User: How does this starting minibinder sit on its target, the eukaryotic small ribosomal subunit protein uS9?

Target: MPSKGPLQSVQVFGRKKTATAVAHCKRGNGLIKVNGRPLEMIEPRTLQYKLLEPVLLLGKERFAGVDIRVRVKGGGHVAQIYAIRQSISKALVAYYQKYICEFMACLVHIVRPISKN

Starting binder: MSSKIRKKINKNINIFREQIKIIRSEPSKKVRREQKRNVERNMRKFIKLLEKLGGPEFVRQVRRLQRELRKIP

Predicted starting complex, target first:
């Protein structure tokens, strides 16, 4: 059912040559899909290993809390993988920037009434 | 400063650490520069707030992360 209160969700895009990837990142359970298919189905596997796996491994704790759905169009397989990689990287940074910005807004309330020294 | 606020500050500092890791692994120099700029802007805002709260240990931690971010080519 629809969520109550603030949902942290972001939409970002990545591009390489004529390839464009749009990533939607929301709070979730670590789901990552590209064009409706699991990320592991992306070809060629060599590029998946070199470009996508390092990002996924570095962000593993953060992926456990989000769902990322990517739609990619245009370009060839290589360009699409670069665009997907870029969109996922941007989505993770942006999603957690939103969390930080909400916390900073709360802090402004706490600091403002006490002191300006 | 309350224990609950300190825990949230530590969580935000850890998020900055994770963002640095993600940016470091980004192969596109153009994207690295864009994301570095965005993250550094928020670090500066966070440091200003932490200075007002009187948390010098937290300010030192974020400034260290700021230096790490700047080292990314």
């Amino acid at each position: 059912m629809p969520s109550k209160g603030p949902l942290q969700s972001v939409q970002v895009f990545g591009r390489k040559k004529t390839a464009t990837a749009v990533a939607h990142c929301k709070r979730g359970n670590g789901l990552i899909k590209v064009n409706g298919r699991p990320l592991e189905m992306i070809e060629p596997r060599t590029l998946q290993y070199k470009l996508l796996e390092p990002v996924l491994l570095l962000g593993k704790e953060r992926f456990a809390g989000v769902d990322i759905r990517v739609r990619v169009k245009g370009g060839g397989h290589v360009a699409q993988i670069y665009a997907i990689r870029q969109s996922i990287s941007k989505a993770l940074v942006a999603y957690y920037q939103k969390y930080i910005c909400e916390f900073m807004a709360c802090l402004v309330h706490i600091v403002r009434p006490i002191s300006k020294n | 400063m309350s224990s609950k606020i300190r825990k949230k500050i530590n969580k935000n500092i850890n998020i900055f650490r994770e963002q640095i890791k993600i940016i470091r692994s980004e192969p596109s120099k153009k994207v690295r520069r864009e994301q570095k700029r965005n993250v550094e802007r928020n670090m500066r805002k966070f440091i200003k707030l932490l200075e007002k709260l009187g948390g010098p240990e937290f300010v030192r931690q974020v400034r260290r992360l700021q230096r790490e971010l700047r080292k990314i080519p």

Reply: Two binder helices lie against a largely helical surface. The first sets I15 against target Y96, Y99 and I100, and I22 against target S89, L92 and V93. The second brings F46, L49 and L53 onto the target's hydrophobic stretch from F103 to V111. All structures here, and all verdicts on binding, are computed rather than measured.

User: Would I9V+I22V+F46V be preferred over this design, our incumbent?

Reply: No, the incumbent is predicted to bind better. All three edits shrink hydrophobic side chains, which plausibly loosens packing around target F103, V93 and M104. The mutant has no reliable pose to confirm that.

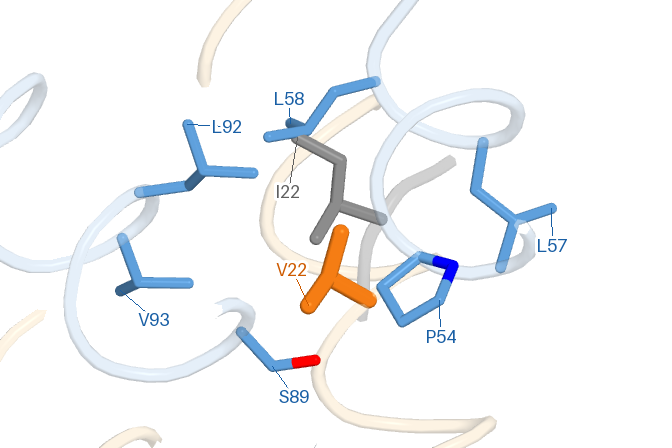
I22V near target L58, S89, L92 and V93, with the old side chain gray, the new one orange and target residues blue. Dashes in these pictures mark polar contacts in a single prediction; only those that persist from model to model count as bonds in the text.

User: Does binding get worse or better with I15F+S28T+N42H?

Reply: Worse, the predictions suggest. Rings replace I15, nestled against the target's tyrosines, and N42, which hydrogen-bonds to target Q97; S28 only grazes the target. Crowding is possible, but the mutant's placement is uncertain.

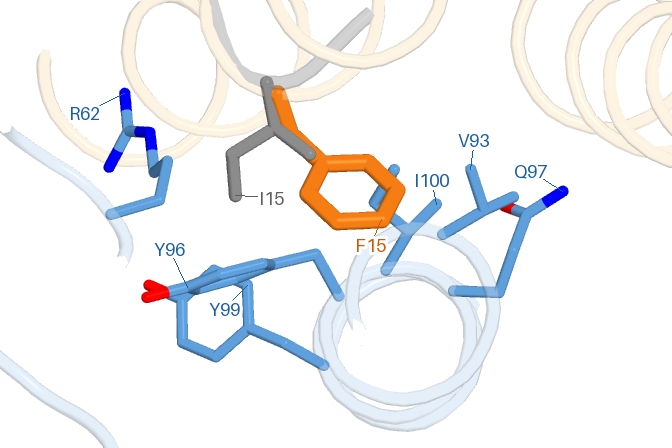
I15F overlaid on the incumbent's pose, near target Y96, Y99 and I100.

User: Is I22F+S25T+F46R a gain, a loss or neutral?

Reply: A predicted loss, with no dependable pose. F46R puts a charge where phenylalanine meets target F103 and M104, which is probably costly. The other edits enlarge I22 and alter S25, a hydrogen-bond partner of target R85.

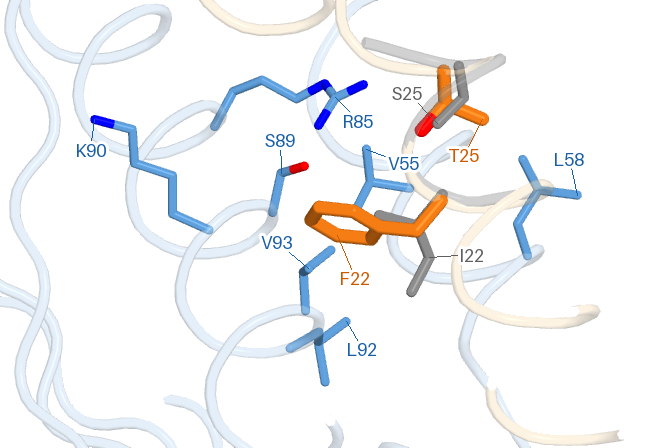
I22F and S25T overlaid on the incumbent's pose, near target R85, S89 and V93.

User: What happens when the binder carries I15W+E26N+Q35N?

Reply: Predicted binding deteriorates. Tryptophan may overfill I15's site, while the asparagines may fall short of target S89, E26's partner, and K90 and V93, Q35's partners. The modelled pose is too uncertain to tell.

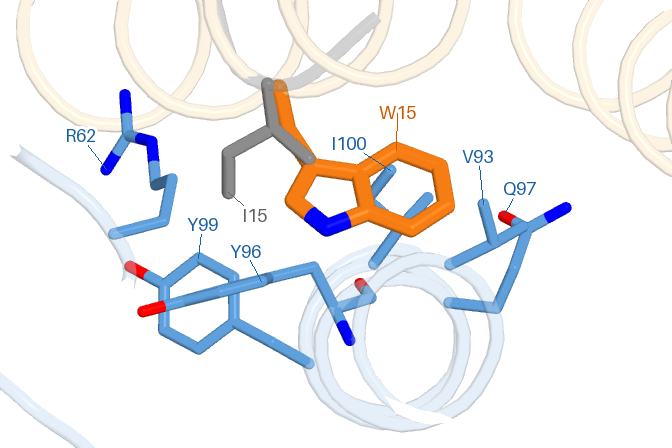
I15W overlaid on the incumbent's pose, near target Y96, Y99 and I100.

User: True or false: I5A+P27V+V31Y makes a weaker binder.

Reply: True, as modelled. It trims the side chain touching target I110, removes a rigid loop proline beside target R85, and adds bulk near target Q86 and K90. Without a trustworthy pose, the cause stays open.

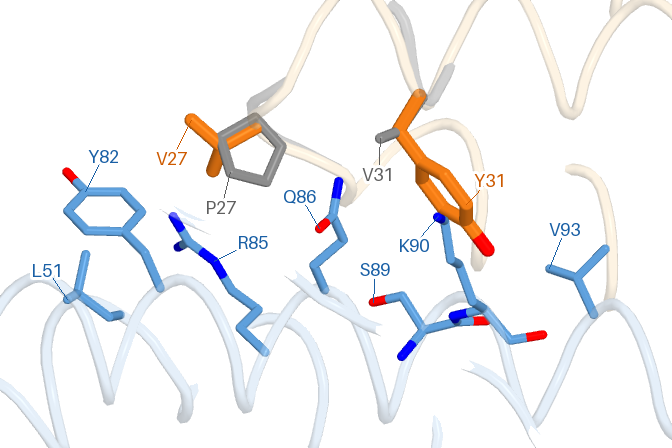
V31Y and P27V near target R85, Q86 and K90.

User: Would I9V+K11R+I23S beat the incumbent?

Reply: No, the incumbent is expected to bind better. I9 touches target F103, K11 touches target Y99, and I23 only brushes target V93. The mutant finds no convincing pose, and these modest contacts don't explain why.

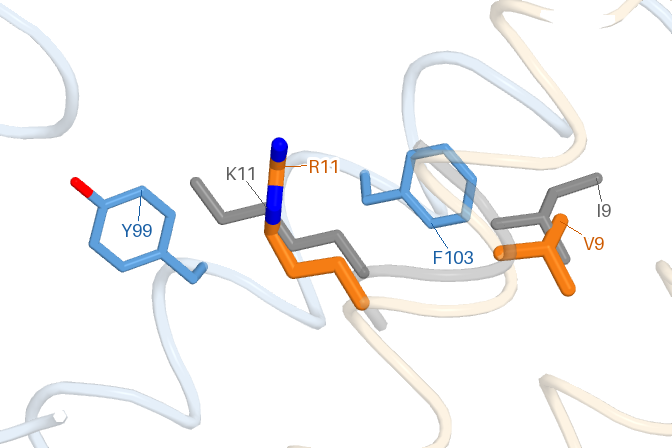
K11R and I9V near target Y99 and F103.

User: Worse or better with K11E+S25L+N42Q?

Reply: Far better, by prediction, so this becomes the incumbent. Reversing the charge at binder position 11 brings a salt bridge with target R62 and a hydrogen bond to target Y99. L25 trades serine's hydrogen bonds to target R85 for hydrophobic contact with target P54 and L57. The longer Q42 bonds to target Q97's backbone and reaches target I100. Any of the three could contribute.

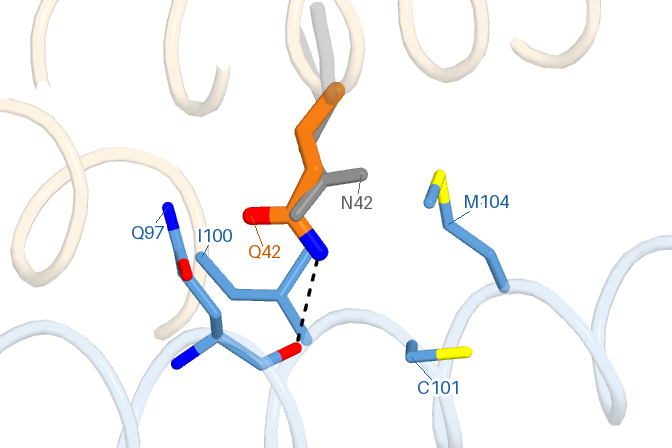
N42Q near target Q97, I100 and M104.

User: How would you label L25M+E26L+Q35E: gain, loss or neutral?

Reply: A large predicted loss. M25 shifts from target P54 toward L58, L26 cannot make the incumbent's hydrogen bond to target Q86, and E35 hardly reaches target V93. Losing a polar anchor along with close packing may explain it.

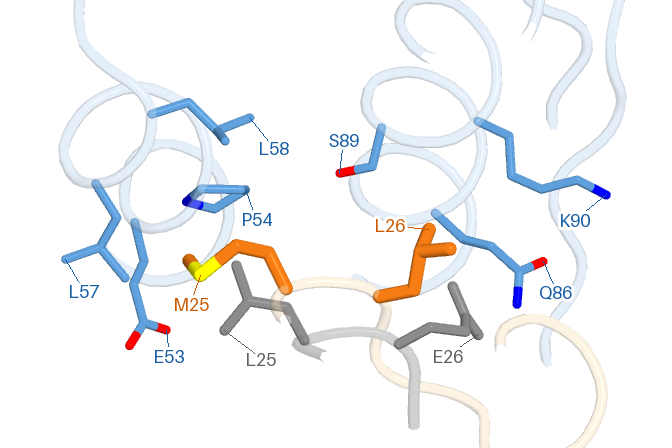
L25M and E26L near target P54, L57, Q86 and S89.

User: What does F16Y+V31T+Q35W do to binding?

Reply: It deteriorates in the predictions. Y16 and T31 keep their contacts with target I100 and K90, and W35 spreads from target V93 onto S89 and K90. Binder Q42 loses packing against target Q97, but the contacts offer no clear explanation.

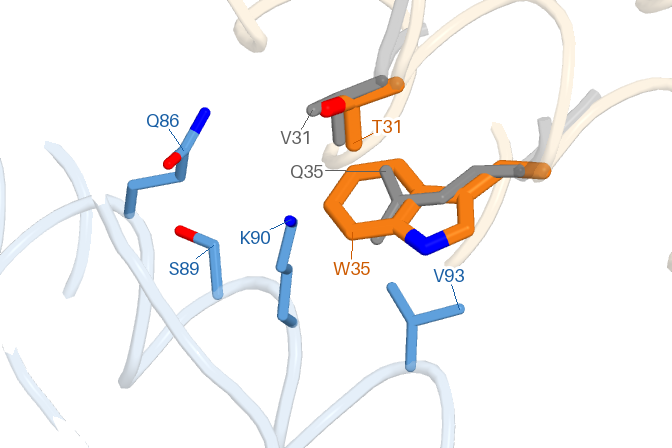
Q35W and V31T near target S89, K90 and V93.

User: True or false: N12L+K21H+Q42I weakens binding.

Reply: False; predicted binding barely shifts, and the incumbent stays. L12 adds target Y99 and I100 to its F103 contact, and H21 newly reaches target L58. I42 touches target C101 but forfeits the backbone bond to Q97. Gains and losses may cancel.

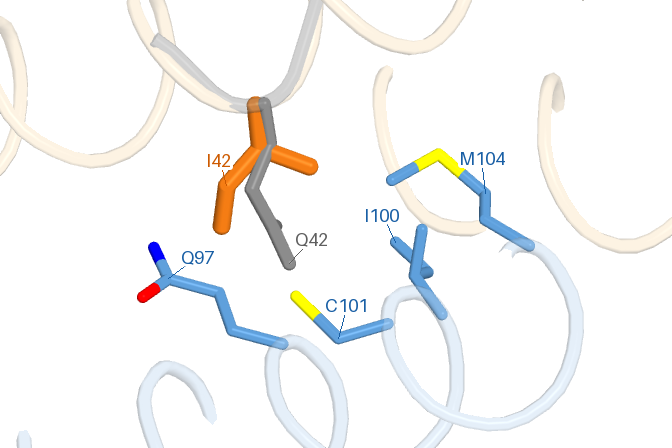
Q42I near target Q97, I100 and C101.

User: Is I15T+E26K+S28A preferable to the incumbent?

Reply: No, the incumbent is predicted to bind far better. Threonine brings polarity into I15's mostly hydrophobic site, and E26K reverses the charge of target Q86's partner, near the target's positive K90. Both look unfavorable, though no reliable pose emerges.

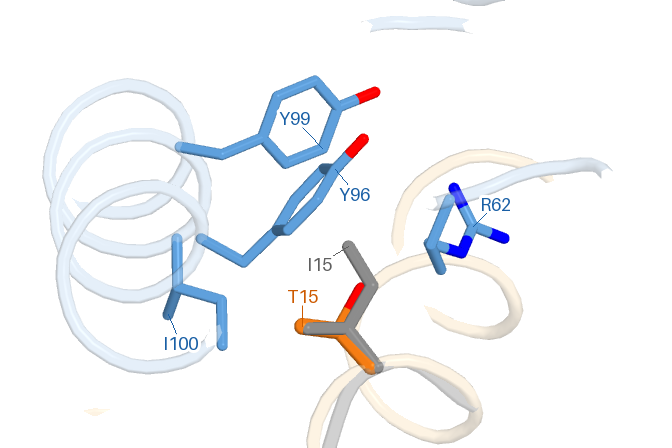
I15T overlaid on the incumbent's pose, near target Y96, Y99 and I100.

User: Does E18M+Q19D+V31I make binding worse or better?

Reply: Much worse, as computed, with no credible pose. E18M removes a salt bridge to target R62, and V31I adds bulk beside target K90. Q19D swaps a hydrogen-bond donor to target V93's backbone for a charge in hydrophobic surroundings, a plausible culprit.

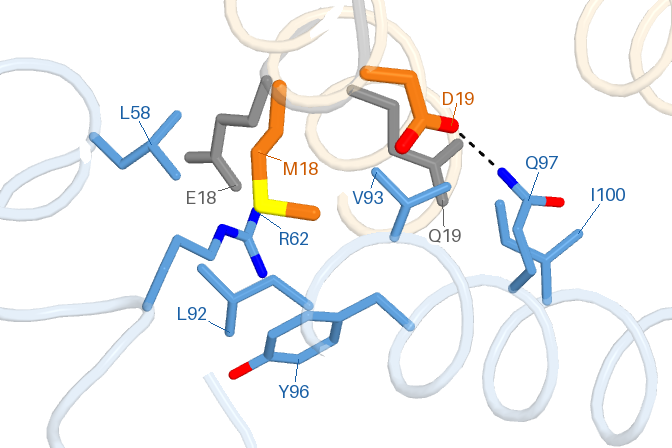
E18M and Q19D near target R62, V93 and Y96.

User: Gain, loss or neutral for Q19L+I22L+N38G?

Reply: A predicted gain, and the new incumbent. L19 packs against target V93 instead of bonding to its backbone. L22 leaves target S89 and extends to P54 and L57, while position 38 remains marginal. Leucine's shape seems to suit this hydrophobic patch, although the edits aren't tested separately.

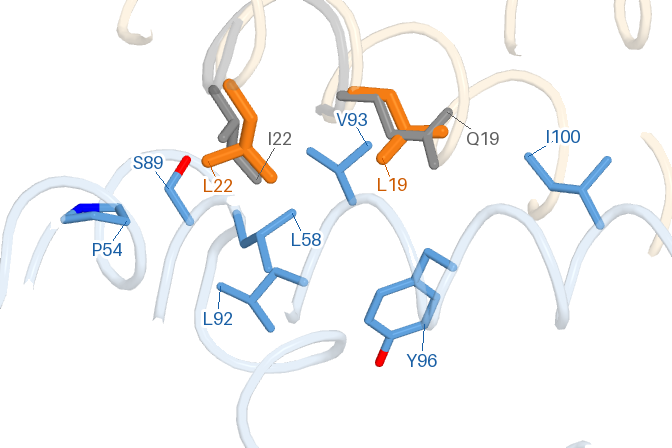
I22L and Q19L near target P54, L58, L92 and V93.

User: What happens with E18A+V31D+K45M?

Reply: Modelled binding improves, and these edits carry forward too. D31 turns simple contact with target K90 into a salt bridge, and M45 offers target M104 an uncharged neighbor. A18 still touches target L58. Both E18 and E11 lose their salt bridges to target R62, so those appear dispensable here.

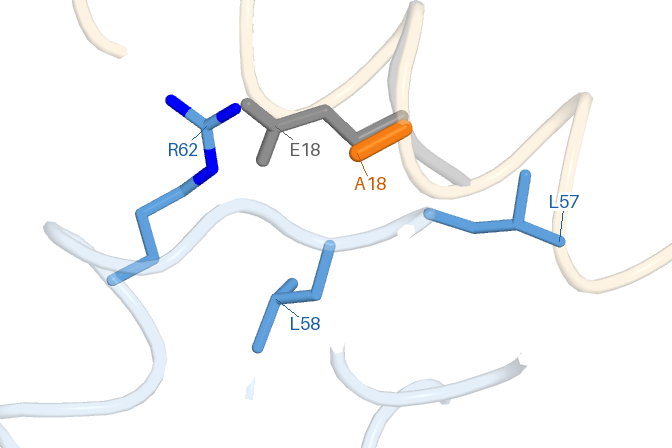
E18A near target L57, L58 and R62.

User: True or false: F16S+A18F+D31H gives a weaker binder.

Reply: True, far weaker by prediction. S16 nearly loses target I100, and H31 exchanges the salt bridge with target K90 for a hydrogen bond to Q86. F18 gains target R62, F63 and Y96, yet binder L22 comes off target P54 and L57, perhaps wedged away by the ring.

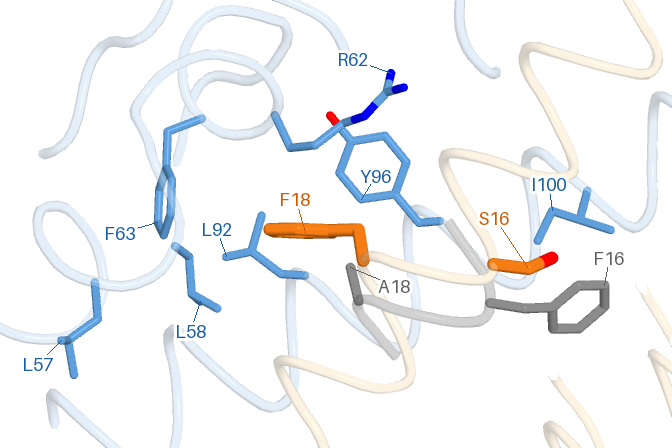
A18F and F16S near target L58, R62, F63 and I100.

User: Would I15V+L22R+E26D be preferred over the incumbent?

Reply: No, it is expected to bind far worse, and its placement is unresolved. Arginine would put charge among target P54, L57 and V93. The shorter V15 and D26 may also weaken contact with the target's tyrosines and Q86, respectively.

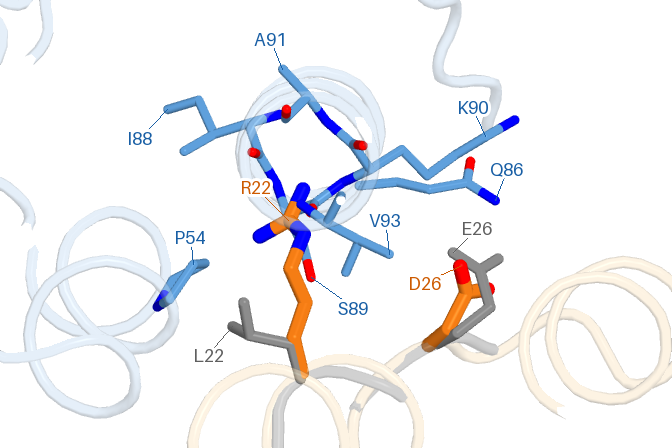
L22R and E26D overlaid on the incumbent's pose, near target P54, Q86, K90 and V93.

User: Worse or better with E11Y+F16Q+E26M?

Reply: Worse, according to the predictions. Y11 rests against target R62 and Y99 but loses glutamate's hydrogen bonds to target S3 and Y99. M26 likewise loses the bond to target Q86, and Q16 gives target I100 a more polar neighbor. The new packing apparently fails to compensate.

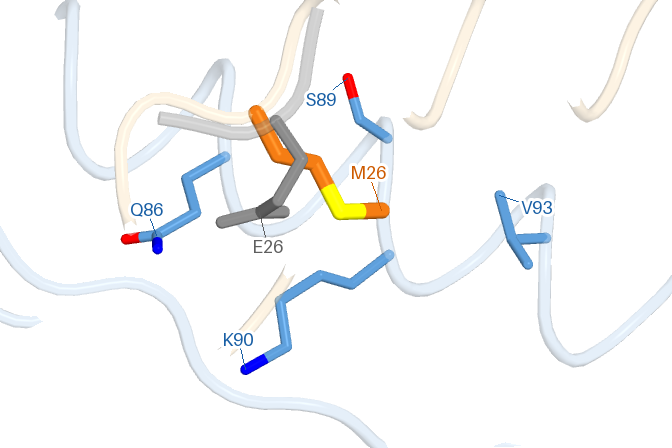
E26M near target Q86, S89 and K90.

User: Which design is best overall?

Reply: The incumbent carrying K11E+E18A+Q19L+I22L+S25L+V31D+N38G+N42Q+K45M. It is predicted to bind far better than the start, with a confidently modelled interface.

Final binder: MSSKIRKKINENINIFRALIKLIRLEPSKKDRREQKRGVERQMRMFIKLLEKLGGPEFVRQVRRLQRELRKIP

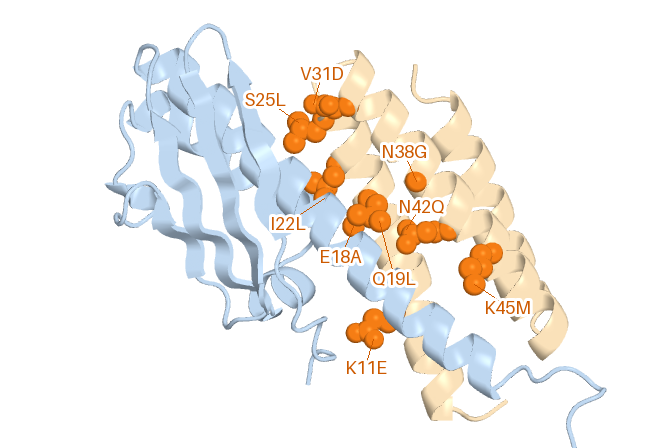
The final complex, with the target pale blue, the binder pale orange and side chains changed from the start as orange spheres.

User: What does this target want from a binder?

Reply: The predictions favor a well-fitted hydrophobic strip with polar anchors, though grouped edits leave individual credit uncertain. On the binder's first helix, they favor I15 and F16 against target I100, a small residue at 18, and leucines at 19, 22 and 25 covering target V93, P54 and L57. On the second, they favor M45, F46, L49 and L53 along the target's F103 to V111 stretch.

The preferred anchors are binder E11 for target Y99, E26 for target Q86, D31 for target K90, and Q42 for target Q97. Every mutant replacing I15, F16, E26 or F46 fares worse, so the predictions argue for keeping them, and for avoiding charge at binder positions 19, 22 and 46 or bulk added merely to touch more of the target.